# Mutating an antibody Fv against an MPN domain-containing protein

The target is an MPN domain-containing protein from Ereboglobus luteus.

Target sequence: MRPFCAGAEVEKFWVLCLNRKNRLLKLVELSSGTATQALAGTREIFREALREGAVGIICAHNHPSGDPMPSAQDIQTTRRIREGAKVVGIDLIDHVIVGEAANDPAGAGWYSFKMAGLL

Starting Fv, numbered sequentially along each chain: VH: QVQLVQSGAEVKKPGSSVKVSCKASGGNFRRHTISWVRQAPGQGLEWMGGILPIGGLANYAQKFQGRVTITADESTSTAYMELSSLRSEDTAVYYCARLEWLKKRGTGRHGVGLYIWGQGTTVTVSS VL: QSALTQPASVSASPGQSITISCTGTSSNIGGGNPVSWYQQHPGKAPKLLIFDDSYRASGVSHRFSGSKSGNTASLTISGLQAEDEADYYCASNDKGGRWVFGTGTKVTVL

Predicted complex (target, then binder):
Amino acid sequence: MRPFCAGAEVEKFWVLCLNRKNRLLKLVELSSGTATQALAGTREIFREALREGAVGIICAHNHPSGDPMPSAQDIQTTRRIREGAKVVGIDLIDHVIVGEAANDPAGAGWYSFKMAGLL
Amino acid sequence: QVQLVQSGAEVKKPGSSVKVSCKASGGNFRRHTISWVRQAPGQGLEWMGGILPIGGLANYAQKFQGRVTITADESTSTAYMELSSLRSEDTAVYYCARLEWLKKRGTGRHGVGLYIWGQGTTVTVSS
Amino acid sequence: QSALTQPASVSASPGQSITISCTGTSSNIGGGNPVSWYQQHPGKAPKLLIFDDSYRASGVSHRFSGSKSGNTASLTISGLQAEDEADYYCASNDKGGRWVFGTGTKVTVL
Repeated sequence: MRPFCAGAEVEKFWVLCLNRKNRLLKLVELSSGTATQALAGTREIFREALREGAVGIICAHNHPSGDPMPSAQDIQTTRRIREGAKVVGIDLIDHVIVGEAANDPAGAGWYSFKMAGLL
Repeated sequence: QVQLVQSGAEVKKPGSSVKVSCKASGGNFRRHTISWVRQAPGQGLEWMGGILPIGGLANYAQKFQGRVTITADESTSTAYMELSSLRSEDTAVYYCARLEWLKKRGTGRHGVGLYIWGQGTTVTVSS
Repeated sequence: QSALTQPASVSASPGQSITISCTGTSSNIGGGNPVSWYQQHPGKAPKLLIFDDSYRASGVSHRFSGSKSGNTASLTISGLQAEDEADYYCASNDKGGRWVFGTGTKVTVL
């Protein structure tokens, strides 16, 4: 579980910008308007990652419902980020959705696109 | 419980395509990734790709990029793998498998694994 | 995407212990990605034994154990029995979120 997601009542989206040794360069929280428009959010993600000299990113967001299953919108957002990462030469290391074990039918409370083989 | 039943054996000519089906019974089809893994005679397991039926997000092994298409039909709870431009080296058994979030005994946490496997579909490519 | 490296074969007598190595790179096992292990008897589909490096799947004998250090994961079979004669594969996640299997190890019980 990523502690920066704890206690959120609304959907929040974060990007961890990493160097070659996977050390955190910057944690970016996307603006609300950017998070709801996948193209604009993709632009903000890569602007910040390039500004920091990142070679990799981890994307994370929460579902206030507690169910960490990707929505159709999450799928589209992940596709756009994946394609943008390829173009700019930045590794998309993972996209993680954080929920709550009690509200996840699988009982896990999280979903990783990397572990699912879908990144 | 959950079972994956695959379509029957196929004999194909080089240059053609094959489409193998994988029908899930039980469980919530749309919430679980279906992966495709093949095994040539006397050889090891080779991951080809997978799909999450929600939104149809698929990913492919680099080796098969451009030749494989993986799809899912929620209305029939069936995943499909189509491999085009077949060659003799594509002769193999093709498996579908469902990825599971599995409880780690004694920890309250979960990990992932390919827990539920189909019976396999033999595809033979010959002149 | 390169397969994870396993020895081609390992053999031992009943009651002995064997260890199967699975070596990857910094992009997969060495990057902290979880390792799972699969058993396959001739003509059958693979069966999950170990997930997340060291946890046994439901119904798997305590004779199977897994570990991981650096770029290498290991599967240990203790108290080797005739039914353990099979092929064994490791798997992990690699770049692009892709899965990758090991080359496979044939275990022979002498």

All structures and binding effects described here are predicted by computation, and none is measured in a laboratory.

1. With heavy-chain I54→Q + light-chain D94→G, the predicted association with the target improves. In CDR-H2, I54 only rests against target M69. Glutamine keeps that contact, and its amide adds a hydrogen bond to the backbone of target P70. In CDR-L3, G94 grazes target K114, where aspartate has no steady contact, while light-chain N93 loses its packing on K114 and light-chain W99 its bond to the target M115 backbone. The new bond plausibly helps, though the two mutations cannot be separated. This mutant becomes the template, the best design so far, on which further mutations are made.

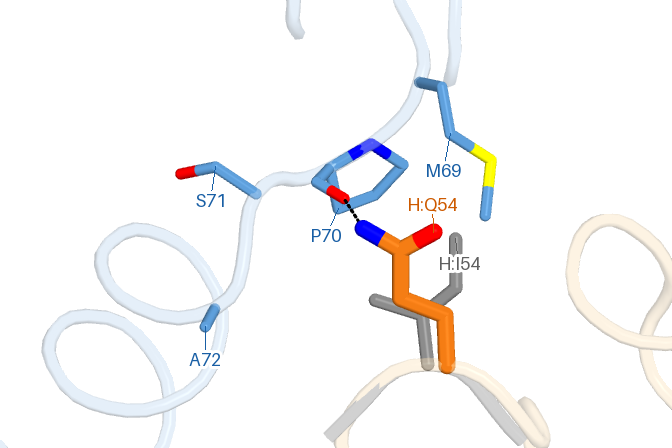
Heavy-chain I54→Q beside target M69, P70, S71 and A72, with the old side chain gray, the new one orange and target residues blue. Only one of the repeated predictions is pictured each time, with dashes for its possible hydrogen bonds; only those that persist from model to model count as bonds in the text.

2. Following heavy-chain L57→F + light-chain G97→A, the complex shows essentially unchanged predicted binding. L57 in CDR-H2 lies against target I75, R79, F113 and L118. The larger ring also reaches target T78, R82 and L119, and heavy-chain N59 gains a bond to the L118 backbone. In CDR-L3, however, A97 loses glycine's light contacts with target K114, G117 and L119. These effects may cancel, or both may be small. The template stays.

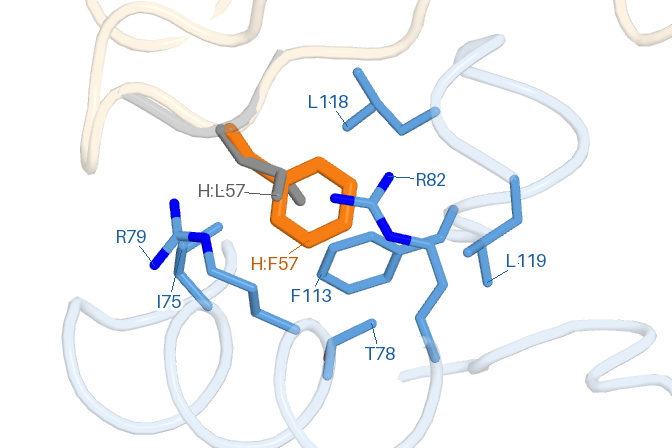
Heavy-chain L57→F among target I75, T78, R79, R82, F113, L118 and L119.

3. For the binder carrying heavy-chain L57→K + light-chain N33→V, the predicted association is strongly disfavored relative to the template. The mutant has no reliable pose, so we must reason from the old contacts. Lysine would bring a positive charge into a largely hydrophobic patch beside target R79, and valine in CDR-L1 cannot make the side-chain hydrogen bond that N33 offers target K114. Either could be responsible, and neither is kept.

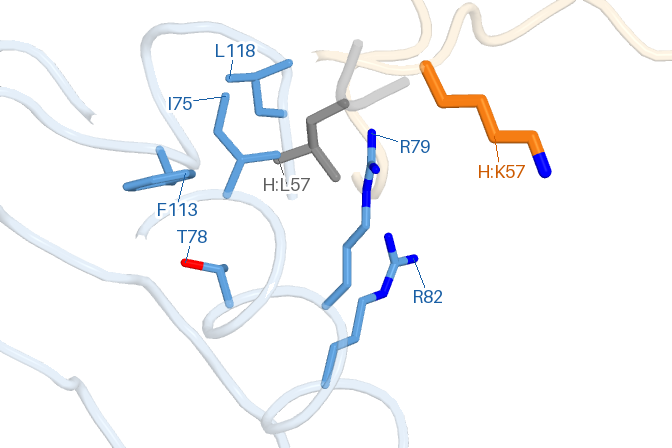
Heavy-chain L57→K with target I75, R79, R82, F113 and L118.

4. The sequence containing heavy-chain R30→Y + T33→D + L52→A is predicted to bind far more loosely. Its position on the target is uncertain. In the template, R30 and T33 of CDR-H1 make only glancing contacts, R30 with target M69 and T33 with target Y111, A116 and L118, while L52 of CDR-H2 packs against target M69, P70 and L118. Alanine probably leaves a gap there, and aspartate would put a charge against nonpolar surface. The template is retained.

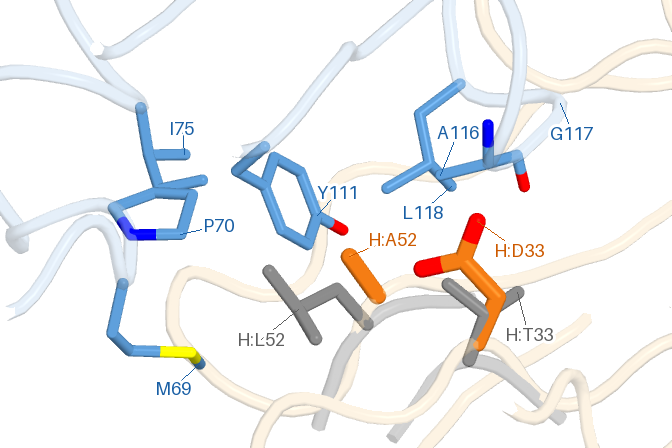
Heavy-chain L52→A and T33→D, overlaid on the template's pose, near target M69, P70, Y111, A116 and L118.

5. Compared with the template, the binder carrying heavy-chain A58→V + L99→D shows a large predicted loss of affinity. No trustworthy complex emerges. A58 in CDR-H2 bonds to target R82 through its backbone, which valine could in principle also do. L99 in CDR-H3 rests on target A116, whose methyl group offers nothing to a carboxylate. That mismatch is the likelier cause, although it is not tested alone. Both mutations are dropped.

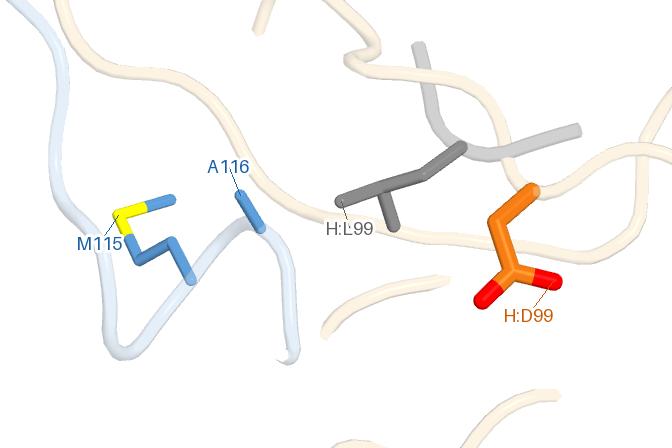
Heavy-chain L99→D beside target M115 and A116.

6. With heavy-chain R31→L + H110→V, the modelled association deteriorates sharply. The binder can no longer be placed with confidence. In the template, R31 of CDR-H1 forms salt bridges with target D67 and D104 and lies against M69 and P105. Leucine might keep some packing but cannot pair with the acids. H110 of CDR-H3 bonds to the target A106 backbone and covers G107 and A108, which a short valine may not reach. The template stays.

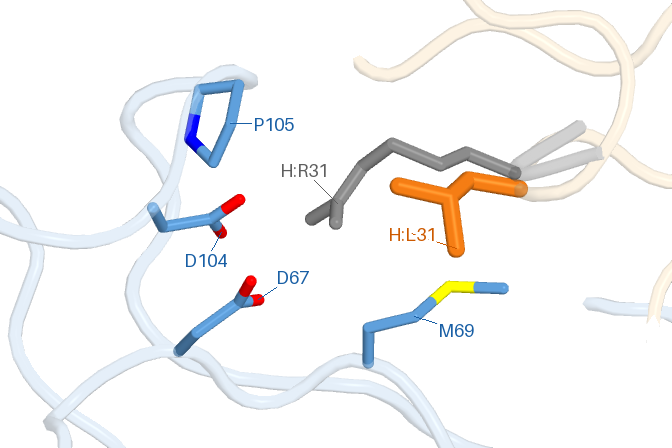
Heavy-chain R31→L, overlaid on the template's pose, with target D67, M69, D104 and P105.

7. Following heavy-chain N59→K + L99→V + light-chain G96→V, the complex shows greatly impaired predicted binding. Again there is no dependable pose. N59 in CDR-H2 normally bonds to the target G117 backbone and packs on L118, a geometry that the longer, charged lysine may not reproduce. V99 would have less reach toward target A116, and V96 adds bulk where CDR-L3 brushes target L119. None is carried forward.

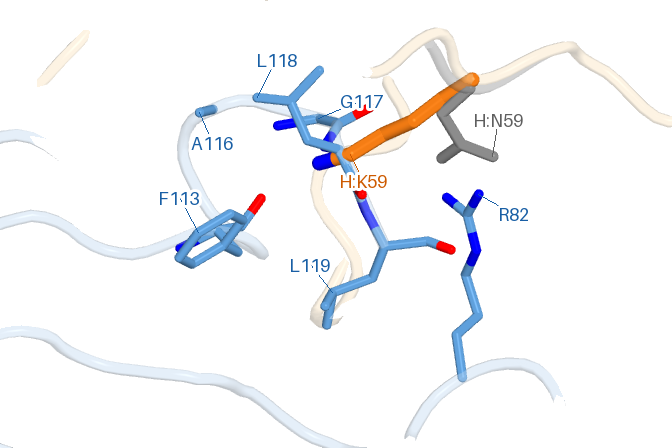
Heavy-chain N59→K, overlaid on the template's pose, near target R82, G117, L118 and L119.

8. For the binder carrying heavy-chain G108→N + H110→Y + light-chain N93→L, the predicted association is favored over the template. Position 108 of CDR-H3 has no steady target contact before or after. Y110 gives up histidine's bond to target A106 but still covers G107 and A108. In CDR-L3, L93 trades a bond to the target K114 backbone for packing against K114 and M115, and light-chain G97 gains a backbone-to-backbone bond with target L119. Leucine suits methionine and the hydrocarbon stem of lysine, so this packing may outweigh the lost bonds. All three mutations enter the new template.

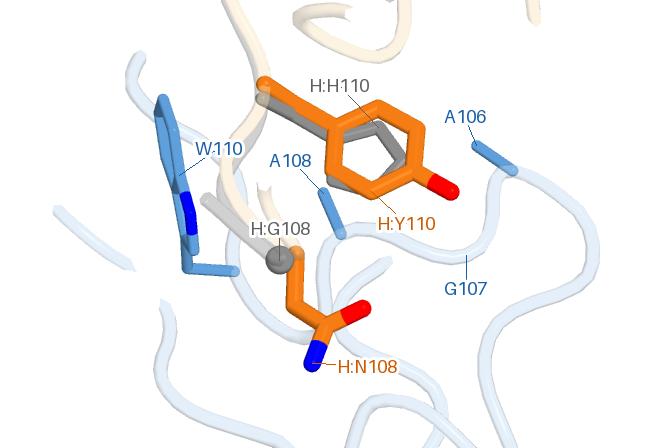
Heavy-chain H110→Y and G108→N with target A106, G107, A108 and W110.

9. The sequence containing heavy-chain A58→T + light-chain G96→D is predicted to bind about as tightly as the template. T58 preserves the bond to target R82, as one would expect of a contact made by the backbone. D96, like glycine, only skims target L119. Neither side chain finds a new partner, and the template is unchanged.

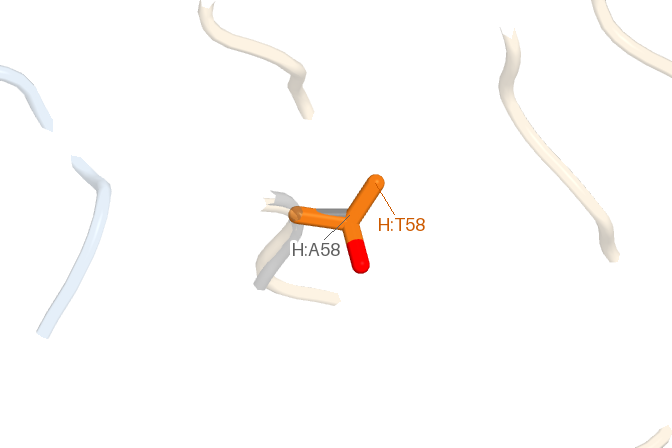
Heavy-chain A58→T, with no target residue close enough to be drawn.

10. Compared with the template, the binder carrying heavy-chain A58→P + L99→F + light-chain G97→I shows a steep predicted loss of affinity. Its pose is unresolved. Proline could distort the backbone that bonds to target R82, and phenylalanine could crowd target A116. Isoleucine restricts the CDR-L3 backbone just where glycine bonds to target L119. With several plausible causes, none can be singled out, and the mutant is set aside.

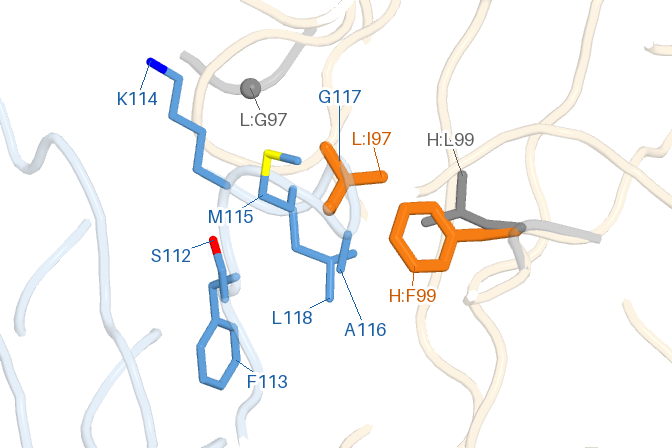
Light-chain G97→I and heavy-chain L99→F, overlaid on the template's pose, near target K114, M115, A116, G117 and L118.

11. With heavy-chain R31→V + T33→I + Y110→V, the predicted association weakens severely. No convincing pose is found. V31 cannot form the salt bridges to target D67 and D104. I33 lacks the hydroxyl of T33, which in this template bonds to the target A116 backbone, and V110 removes the ring lying over target G107 and A108. Since mutant 6 also changes positions 31 and 110 together, their effects remain entangled. The template stays.

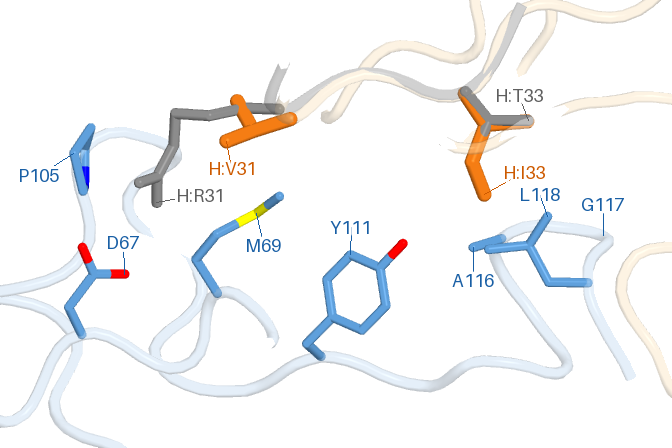
Heavy-chain R31→V and T33→I, overlaid on the template's pose, with target D67, M69, P105, A116 and L118.

12. Following heavy-chain A58→T + light-chain D53→V, the complex shows improved predicted binding. T58 keeps the backbone bond to target R82, and position 53 in CDR-L2 has no steady target contact as either residue. Elsewhere, light-chain G94 gains a backbone bond to target K114. A58→T is also present in the neutral mutant 9, which hints at an indirect effect of D53→V, but the contacts at the mutated sites do not explain the gain. This mutant becomes the template.

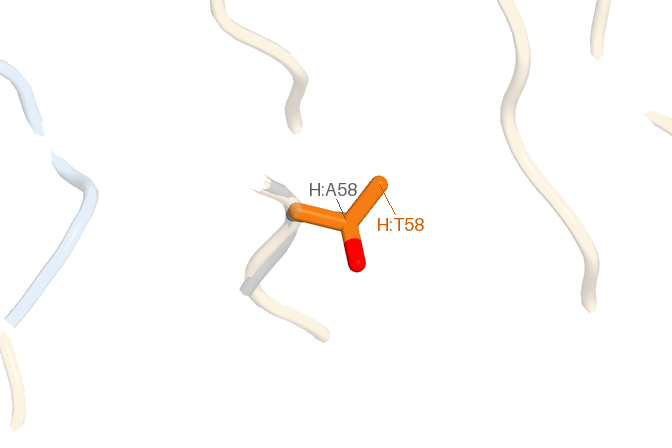
Heavy-chain A58→T, shown without target residues because none lies near enough.

13. For the binder carrying heavy-chain L52→V + Y110→M, the predicted association is disfavored relative to the template. The shorter V52 still touches target L118 but no longer M69, and M110 holds target A108 but not G107. Heavy-chain R31 also loses its salt bridge to target D104, and heavy-chain W101 its packing on target S112. Both replacements are hydrophobic, so reach and shape seem to matter here. Neither is kept.

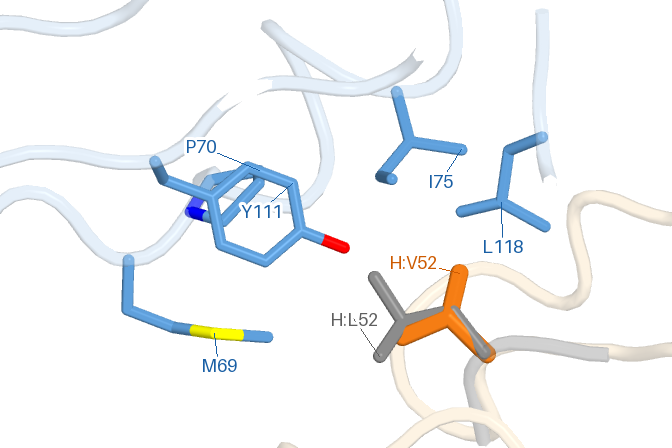
Heavy-chain L52→V with target M69, P70, I75, Y111 and L118.

14. The sequence containing heavy-chain T58→S + light-chain P34→D + G96→S is predicted to bind more loosely. S58 retains the bond to target R82. In CDR-L1, proline packs against target M115, whereas the charged D34 hardly meets it. S96 grazes only target L119, where glycine also brushes K114 and L118. Light-chain N33 regains a bond to K114, but the backbone bonds from light-chain G94 to K114 and G97 to L119 disappear. A loosened light-chain grip is the likely explanation, and the template stays.

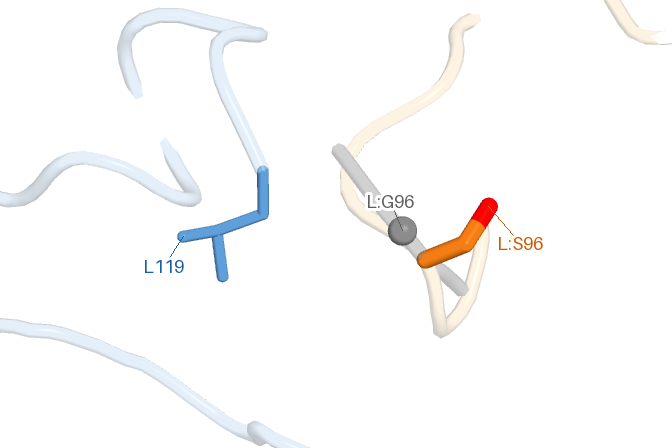
Light-chain G96→S beside target L119.

15. Compared with the template, the binder carrying heavy-chain Y110→V + light-chain G94→Q + G96→Y shows a large predicted loss of affinity. It cannot be positioned reliably. Valine again removes the ring over target G107 and A108. Replacing both glycines adds bulk and limits the shapes open to CDR-L3, which may disturb the G94 bond to target K114 and crowd target L118 and L119. The mutations are discarded.

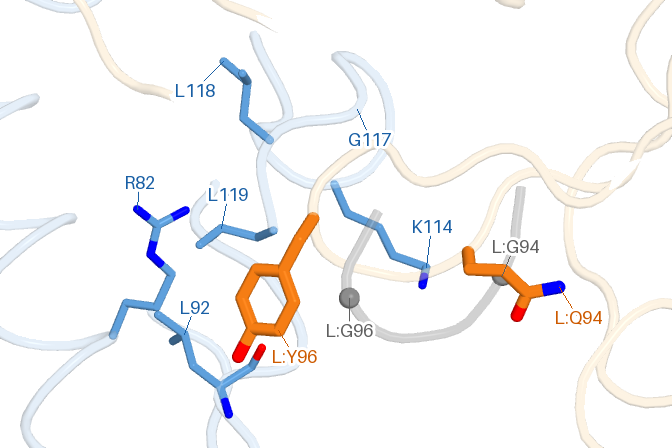
Light-chain G96→Y and G94→Q, overlaid on the template's pose, near target K114, G117, L118 and L119.

16. With heavy-chain T33→I + I51→L + Y110→F, the predicted association deteriorates greatly. I33 packs against target A116 and L118 but loses threonine's bond to the A116 backbone. L51 in CDR-H2 loses a faint contact with L118, while F110 covers target G107 and A108 as tyrosine does. The light chain loses P34 packing on target M115, the G94 bond to K114 and a salt bridge from K95 to target D91, though N33 bonds to K114. Isoleucine may shift the binder's seating, but the other mutations could contribute. The template stays.

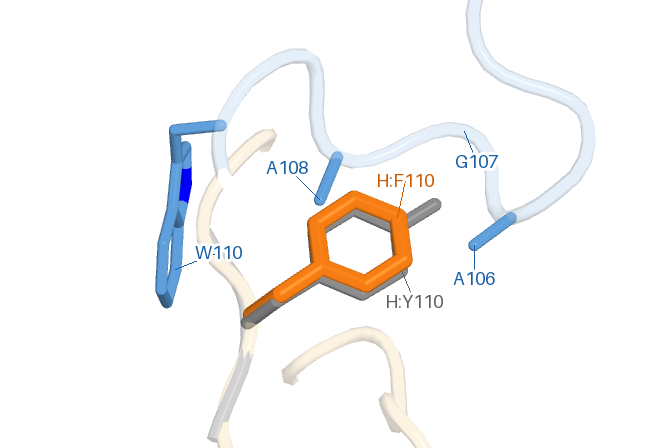
Heavy-chain Y110→F with target A106, G107, A108 and W110.

The best design overall is mutant 12, which has a confidently modelled interface and is predicted to bind far better than the starting Fv. It carries heavy-chain I54→Q + A58→T + G108→N + H110→Y and light-chain D53→V + N93→L + D94→G.

Final sequence: VH: QVQLVQSGAEVKKPGSSVKVSCKASGGNFRRHTISWVRQAPGQGLEWMGGILPQGGLTNYAQKFQGRVTITADESTSTAYMELSSLRSEDTAVYYCARLEWLKKRGTNRYGVGLYIWGQGTTVTVSS VL: QSALTQPASVSASPGQSITISCTGTSSNIGGGNPVSWYQQHPGKAPKLLIFDVSYRASGVSHRFSGSKSGNTASLTISGLQAEDEADYYCASLGKGGRWVFGTGTKVTVL

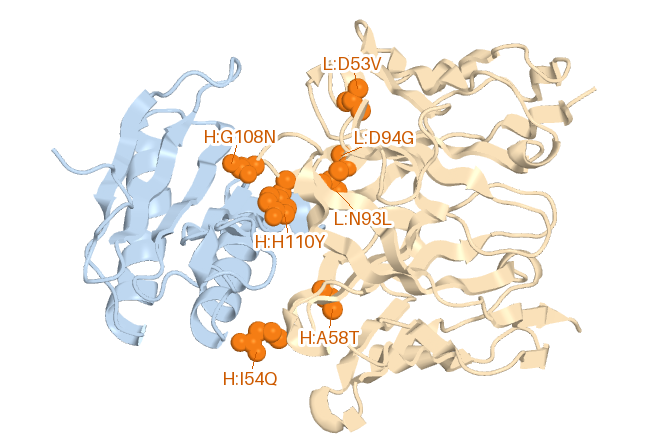
The final complex, with the target pale blue, the binder pale orange and side chains that differ from the start as orange spheres.

What this target wants has to be inferred from mutations made in groups. The predictions favor close nonpolar packing on its C-terminal stretch, with heavy-chain L99 on A116, heavy-chain L52 and L57 on L118, and light-chain P34 and L93 plus heavy-chain V112 on M115. Heavy-chain W101 spans target W110 to S112 and also meets M115. Heavy-chain 57 appears to accept phenylalanine, but every mutant that replaces L52 or L99 fares worse.

Around this core, the predictions favor polar side chains that reach the target's backbone: heavy-chain T33 to A116, Q54 to P70 and N59 to G117. Positive side chains suit the target's acids, with heavy-chain R31 at D67 and D104 and light-chain K95 at D91. Tyrosine at heavy-chain 110 belongs to the best design, while valine, methionine and phenylalanine there appear only in poorer mutants. Glycines at light-chain 94 and 97 supply backbone bonds to target K114 and L119, and heavy-chain 58, which bonds to target R82 through its backbone, takes alanine or threonine.

The changes that the predictions suggest avoiding are charges on the nonpolar patches, shorter side chains at packing positions, loss of heavy-chain R31 or T33, and bulky replacements for the CDR-L3 glycines.